# Reshaping a nanobody against the toxin RelE

The nanobody studied here covered a largely helical surface of RelE, an addiction module toxin from Betaproteobacteria. In the starting model, CDR3 lay across aromatic and leucine side chains, while CDR2 reached a polar loop near the target's C-terminus. All structures and binding outcomes here came from computation, not experiment.

Target: MPKRTAPSKAASTAAPPVAEARVFKTAWFARAARKRGITDPELCKAMKEVMEGKADPLGGGVWKKRLNDNMDRSIIAAKGEKNWIFMFLFMKKDRENIDKAEETHFKKLAGSYALLTPAAITALLKSSDFVEICHEEC

Starting nanobody: QVQLQESGGGLVQAGGSLRLSCKASGILFRSALVTWYRQAPGKERELVALIGERGGMYTVDSVKGRFTISRDNVQNTVYLEMNNLKPEDTAVYYCNALDGEGRRAYWGQGTQVTVSS

The two are predicted to dock like this:
């Protein structure tokens, strides 16, 4: 297997055997997905494809992905350093795409989410402001 | 057109208290996630505290026990109560609101907090 090793840096990245990335739904997204019958396994498949670059990058860590099981649906996700957050869901019947103003707003949202610390995320999980999904053991 | 308005900043002696308010004008009635940031001159912007739509709360360790975030849904206002203020708390404090239902991020213009020794 080819390995790319950057010049030695002080940081060790001995990741756990489970994937390092964590995946979350916002409270709004969780409600929207449930209303549309979009399951967590579907979302996790979509997110794996986003992580592989099989999605439309909008810049600023924002990604748009069409769901494979129903081409009528698209999600918007934010990438931070180790966190992926489902932010928005839309149906093709309601709109064809997001516009430039919305794109700018999602980039600002993604920037704010990228600043969350593990302690802040723990608080949001306790209140169900965030819902964590895509555990390897699932 | 929708804008956040911070208020409650000012000059205070070390050990004193201030209460910052972040109030939305317009239809931003159900804020999903409200975050206070601060930025001192020459420093990067720092997340200070947040409160989520469902009541999740976090404050950064440097202000833990001194700052309390809260929300009044009747007044559509989020507060940052700051006690036992120190000179290192001197900064411009910014409110940011992420309205999931509106799918938008809003910023206030900032309010100056100056803590004299």

Numbering runs sequentially along each chain, without an antibody scheme. A script chose replacements in the nanobody, and each design was built on and compared with the best so far, called the template.

## Design 1: Leu50Val + Gly55Lys + Met57Leu + Tyr58Arg

In CDR2, Leu50 rested on RelE's Leu124, Gly55's backbone hydrogen-bonded to its Asp129, and Met57 grazed its Ala123. Tyr58 hydrogen-bonded to target Thr117 and covered Ala119 and Ala120.

Predicted binding was sharply reduced. No reliable binding arrangement emerged, leaving no contacts to explain the loss.

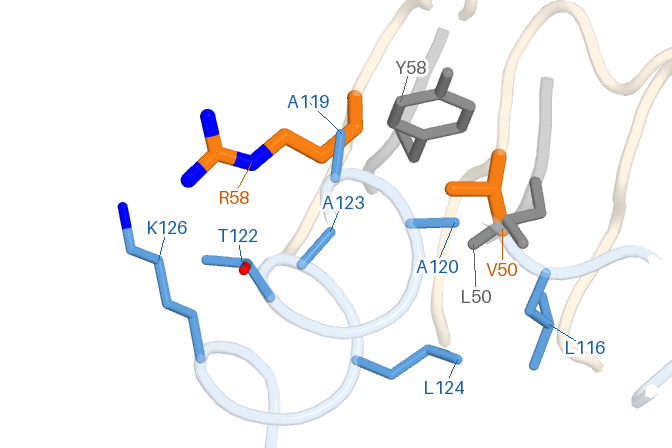
Tyr58Arg and Leu50Val near RelE's Ala119, Ala120 and Leu124, with old side chains gray, new ones orange and target residues blue. Dashes in these pictures mark polar contacts in a single prediction; the text goes by what most predictions agree on, which may be fewer bonds.

## Design 2: Leu98Asp + Gly100Gln

Leu98 in CDR3 sat against RelE's Leu109, Ser112 and Tyr113, while Gly100 brushed its Trp28.

The pair was computed to be unfavorable. Asp98 hydrogen-bonded to target Tyr113 and Gln100 leaned on Trp28, which the nanobody's Glu101 released. A carboxylate beside target Leu109 may have been costly in this orientation.

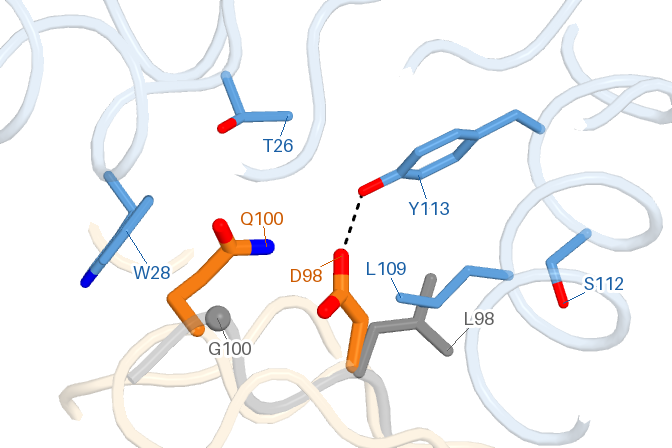
Leu98Asp and Gly100Gln with RelE's Trp28, Leu109, Ser112 and Tyr113.

## Design 3: Ala32Arg + Glu101Tyr + Arg103Val + Ala105Trp

Ala32 in CDR1 had no lasting contact. In CDR3, Glu101 met RelE's Trp28, Arg103 stretched across its Trp28, Phe88 and Phe106, and Ala105 touched its Leu109.

Predicted binding was greatly reduced. Val103 and Trp105 found target partners, but Tyr101 only skimmed the surface and Val103 missed Trp28. Arginine's long reach may have mattered.

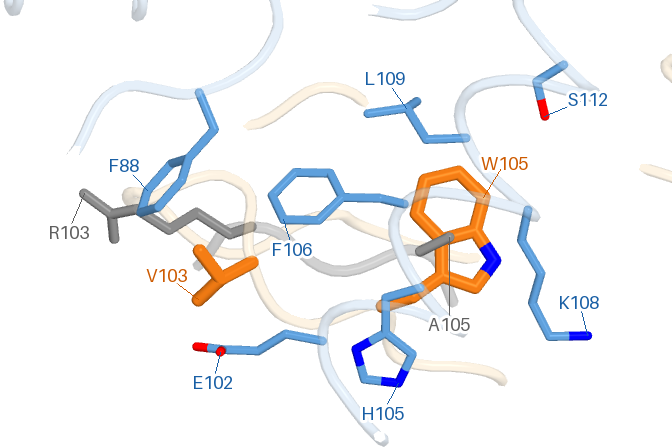
Arg103Val and Ala105Trp among RelE's Phe88, His105, Phe106 and Leu109.

## Design 4: Ser31Glu + Tyr58Phe + Arg104Ala + Ala105Ser

Ser31 in CDR1 had no steady partner, and Tyr58 hydrogen-bonded to RelE's Thr117. Arg104 and Ala105 lay against target His105 and Leu109, respectively.

Together these reduced predicted binding. Glu31 stayed unengaged and Ala104 kept its contact. Ser105 gained a hydrogen bond to target Ser112, perhaps too little to offset the one lost with the tyrosine's hydroxyl.

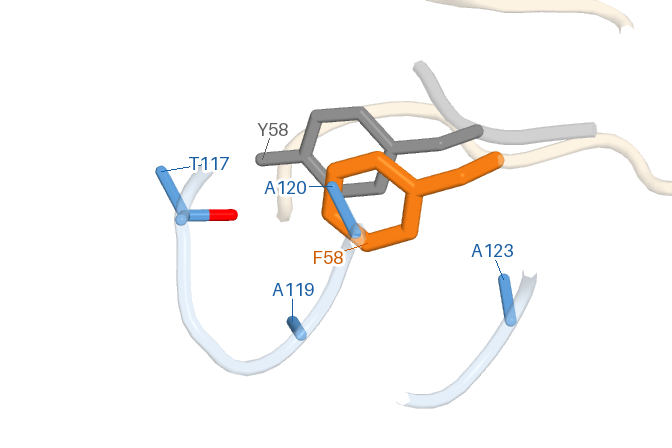
Tyr58Phe beside RelE's Thr117, Ala119, Ala120 and Ala123.

## Design 5: Ala32Val + Gly52Pro + Glu53Lys + Arg54Glu

Ala32 was unengaged, and Gly52 skimmed RelE's Leu124 and Asp129. Glu53 formed a salt bridge with target Arg31, and both Glu53 and Arg54 made backbone hydrogen bonds to target Asp129.

The combination was computed to be strongly unfavorable. Lys53 paired with Asp129 instead, but CDR2's backbone bonds from positions 53, 54 and 56 to that aspartate disappeared. Proline's rigidity or the reversed charges could have disrupted the loop.

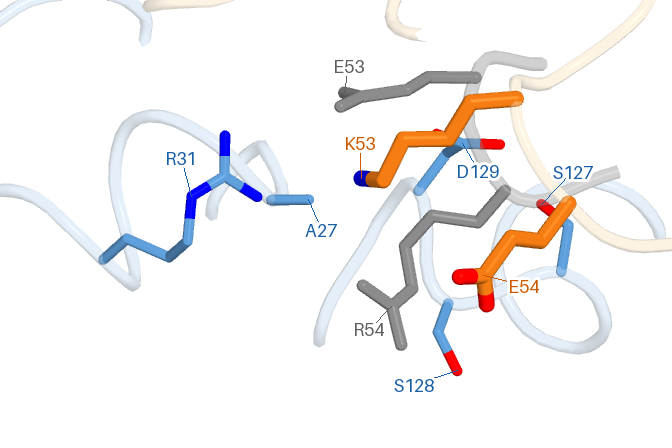
Arg54Glu and Glu53Lys near RelE's Arg31, Ser127 and Asp129.

## Design 6: Leu33Phe + Gly55Thr + Gly56Ser + Tyr58Asn

Leu33 lightly touched RelE's Tyr113 and Leu124. The backbones of Gly55 and Gly56 bonded to its Asp129, Gly56 also to Ser127, and Tyr58 covered its Ala119 and Ala120.

A large reduction in predicted binding followed. Phe33 settled on target Leu124, but Asn58 lost contact, the former glycines' bonds vanished, and Glu53's salt bridge broke. This turn may need backbone angles that glycine adopts most easily.

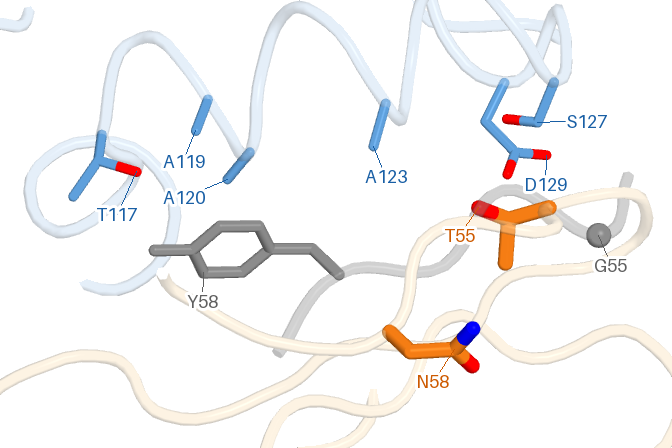
Tyr58Asn and Gly55Thr with RelE's Thr117, Ala120, Ser127 and Asp129.

## Design 7: Leu50Tyr

Leu50 made a hydrophobic contact with RelE's Leu124.

This replacement alone was computed to be highly unfavorable. Tyr50 still reached Leu124, but the nanobody moved, separating its Tyr37 from target Leu115 and its Leu98 from target Leu109. The ring was probably too bulky for the original fit.

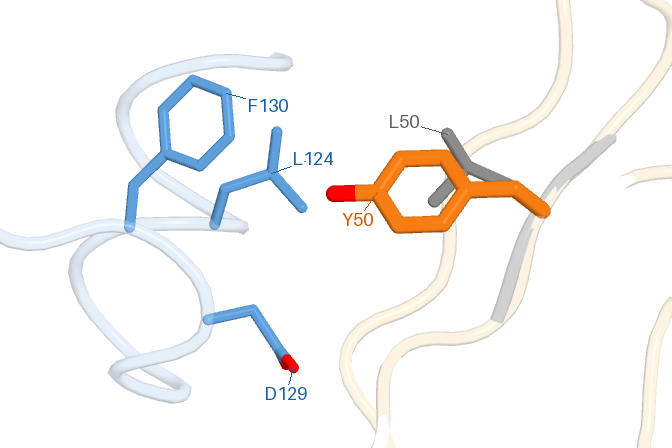
Leu50Tyr near RelE's Leu124, Asp129 and Phe130, with the old nanobody overlaid on the new pose.

## Design 8: Met57Ala

Met57 had only a glancing contact with RelE's Ala123.

Predicted binding was nevertheless much reduced. Ala57 grazed target Leu124, and the nanobody shifted, exchanging several contacts. These do not readily explain the loss, though a larger side chain might support CDR2's shape.

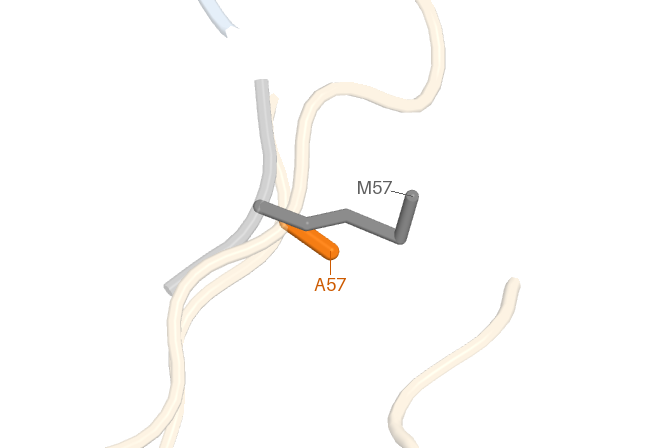
Met57Ala, with the old nanobody overlaid on the new pose and no target residue near enough to draw.

## Design 9: Gly52Phe + Arg103Glu

Gly52 scarcely met RelE's Leu124 and Asp129, whereas Arg103 spanned its Trp28, Phe88 and Phe106.

The two were computed to be very unfavorable. Phe52 nestled among target Tyr113, Leu124, Asp129 and Phe130. Glu103 made a backbone hydrogen bond with target Arg95 but missed Phe106, and the nanobody shifted. Negative charge near target Glu102 was one possible liability.

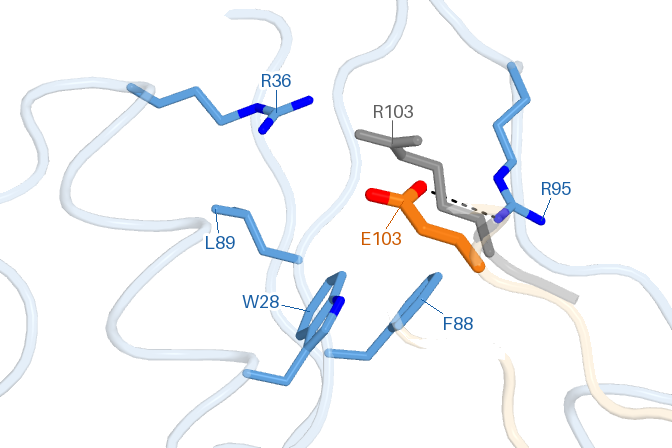
Arg103Glu near RelE's Trp28, Phe88 and Arg95, with the old nanobody overlaid on the new pose.

## Design 10: Leu33Pro + Gly55Asp

Leu33 brushed RelE's Tyr113 and Leu124, and Gly55's backbone bonded to its Asp129.

Predicted binding was reduced by a wide margin. The nanobody moved, Pro33 met target Trp28, and Asp55 lost the backbone bond. Giving up glycine and putting an acid beside Asp129 may both have hurt. The starting sequence remained the template.

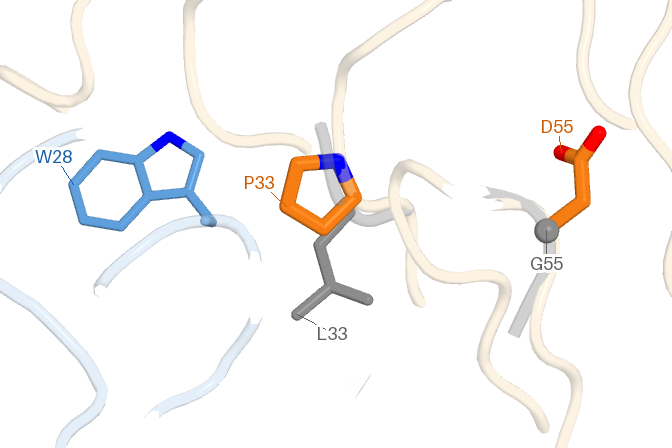
Leu33Pro and Gly55Asp with RelE's Trp28, the old nanobody overlaid on the new pose.

## Design 11: Met57Val + Tyr58Phe + Leu98Asp + Glu101Pro

Met57 grazed RelE's Ala123, Tyr58 bonded to its Thr117, Leu98 lay against its Leu109, Ser112 and Tyr113, and Glu101 touched its Trp28.

Predicted binding was improved, and this became the template. The nanobody repositioned: Phe58 lay on target Leu115, Leu116 and Ala120, Asp98 hydrogen-bonded to target His105, and Pro101 rested on Trp28. Val57 remained peripheral, while framework Tyr37 and Leu47 engaged target Ser112.

Tyr58Phe and Leu98Asp had each appeared in a poorer design. The new orientation plausibly gave the ring greasier neighbors and the acid a more polar setting, though no single replacement could be credited.

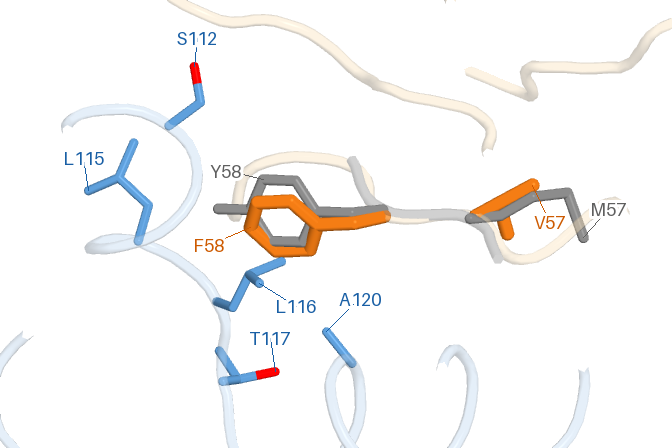
Tyr58Phe and Met57Val near RelE's Leu115, Leu116 and Ala120, with the old nanobody overlaid on the new pose.

## Design 12: Ser31Glu + Val34Met

Neither CDR1 residue had a persistent target contact.

The pair was computed to be favorable, and both were carried forward. Met34 stayed unengaged, but Glu31 formed a salt bridge with RelE's Arg31, the likelier source of the gain. That bridge had been absent in design 4, suggesting it depended on the new orientation.

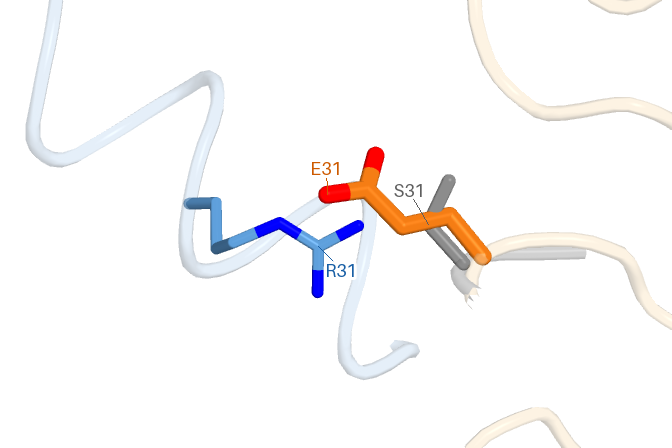
Ser31Glu beside RelE's Arg31.

## Design 13: Gly100Gln

In this template, Gly100's backbone hydrogen-bonded to RelE's Trp28.

Predicted binding was essentially unchanged, so glycine stayed. Gln100 merely brushed Trp28, suggesting that the lost bond contributed little.

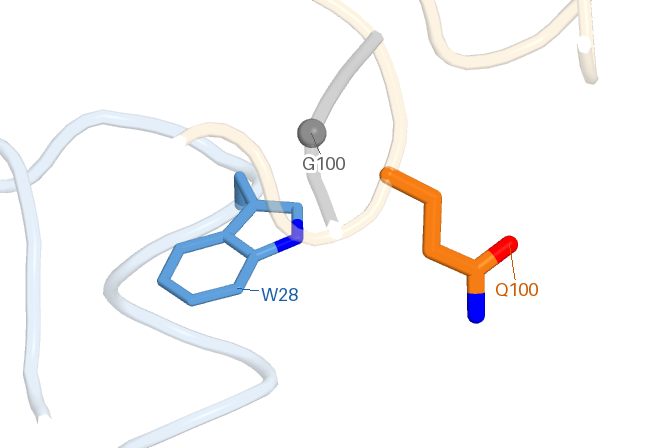
Gly100Gln next to RelE's Trp28.

## Design 14: Ala105Thr

The nanobody's Ala105 now leaned against RelE's His105.

This replacement improved predicted binding and entered the template. Thr105 kept the contact and added a backbone hydrogen bond. Asp98 left the histidine for a salt bridge with target Lys108, to which the nanobody's Asn96 also bonded, and Arg103 paired with target Glu102. Threonine's branched side chain may have settled CDR3 into better charge pairings.

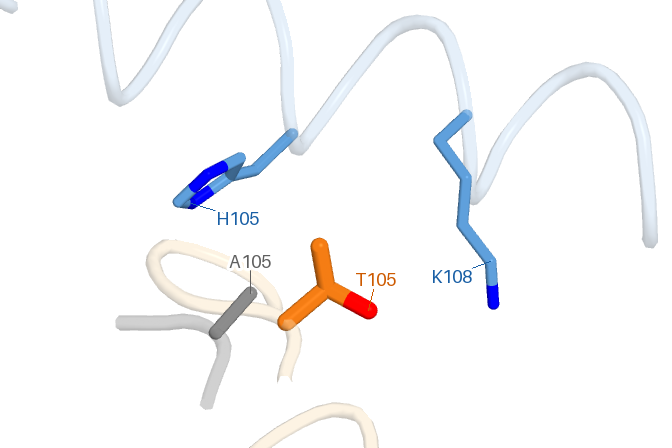
Ala105Thr with RelE's His105 and Lys108.

## Design 15: Arg104Lys

Arg104 formed a salt bridge with RelE's Asp99.

The replacement was computed to be roughly neutral and was not kept. Lys104 lost the bridge and only skimmed target His105, so that ion pair was probably dispensable.

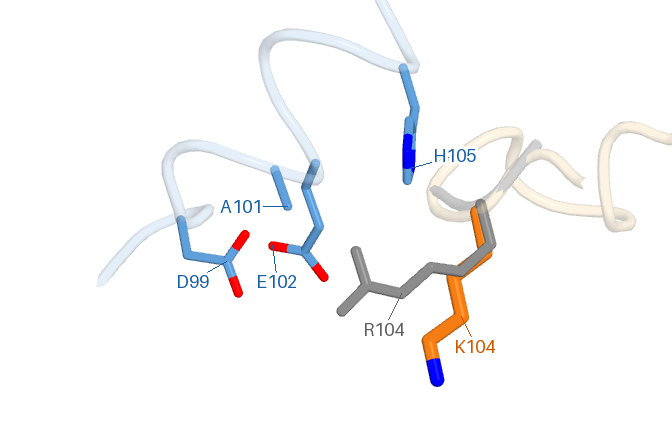
Arg104Lys near RelE's Asp99, Glu102 and His105.

## Design 16: Gly52Phe + Arg54Lys

Gly52 lightly touched RelE's Asp129. Arg54 lay along its Ser127, Ser128 and Asp129, hydrogen-bonding to Ser127's backbone and, through its own backbone, to Asp129.

Predicted binding was about the same, and the template stood. Phe52 contacted target Tyr113, Leu124, Asp129 and Phe130, but positions 54 and 56 lost their bonds to Ser127, and Lys54 approached the like-charged target Arg31. Gains and losses may have canceled.

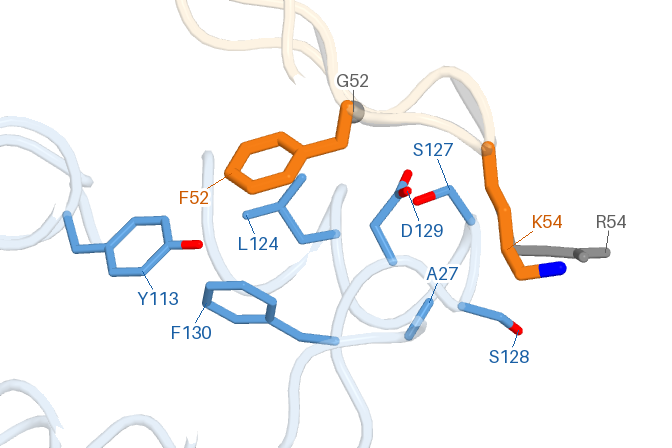
Arg54Lys and Gly52Phe with RelE's Tyr113, Leu124, Ser127, Asp129 and Phe130.

## What RelE wants from a binder

Design 14 was the best overall, with a confidently modelled interface and predicted binding greatly improved over the start. It carried Ser31Glu + Val34Met + Met57Val + Tyr58Phe + Leu98Asp + Glu101Pro + Ala105Thr.

Final nanobody: QVQLQESGGGLVQAGGSLRLSCKASGILFREALMTWYRQAPGKERELVALIGERGGVFTVDSVKGRFTISRDNVQNTVYLEMNNLKPEDTAVYYCNADDGPGRRTYWGQGTQVTVSS

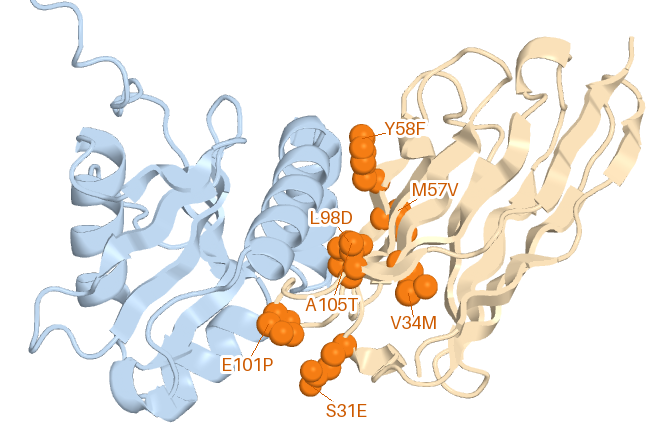
The final complex, with RelE pale blue, the nanobody pale orange and side chains differing from the start as orange spheres.

The predictions favored a CDR2 whose backbone at positions 53 to 56 bonded to RelE's Asp129, with glycines at 55 and 56. They also favored matched charges: acids at 31 and 53 for target Arg31, aspartate at 98 for target Lys108, and arginine at 103, pairing with target Glu102 while covering Phe88 and Phe106.

Nonpolar contacts came from Phe58 on target Leu115 and Leu116, Pro101 on target Trp28, and framework Tyr37, Leu47 and Trp107. Threonine at 105 was the only improvement isolated to one replacement, while positions 100 and 104 tolerated the single replacements tried.

The predictions argued against tyrosine at 50 and alanine at 57 in the starting template. Less directly, since other replacements accompanied them, they disfavored replacing the turn's glycines, reversing CDR2's charges, or giving up Arg103.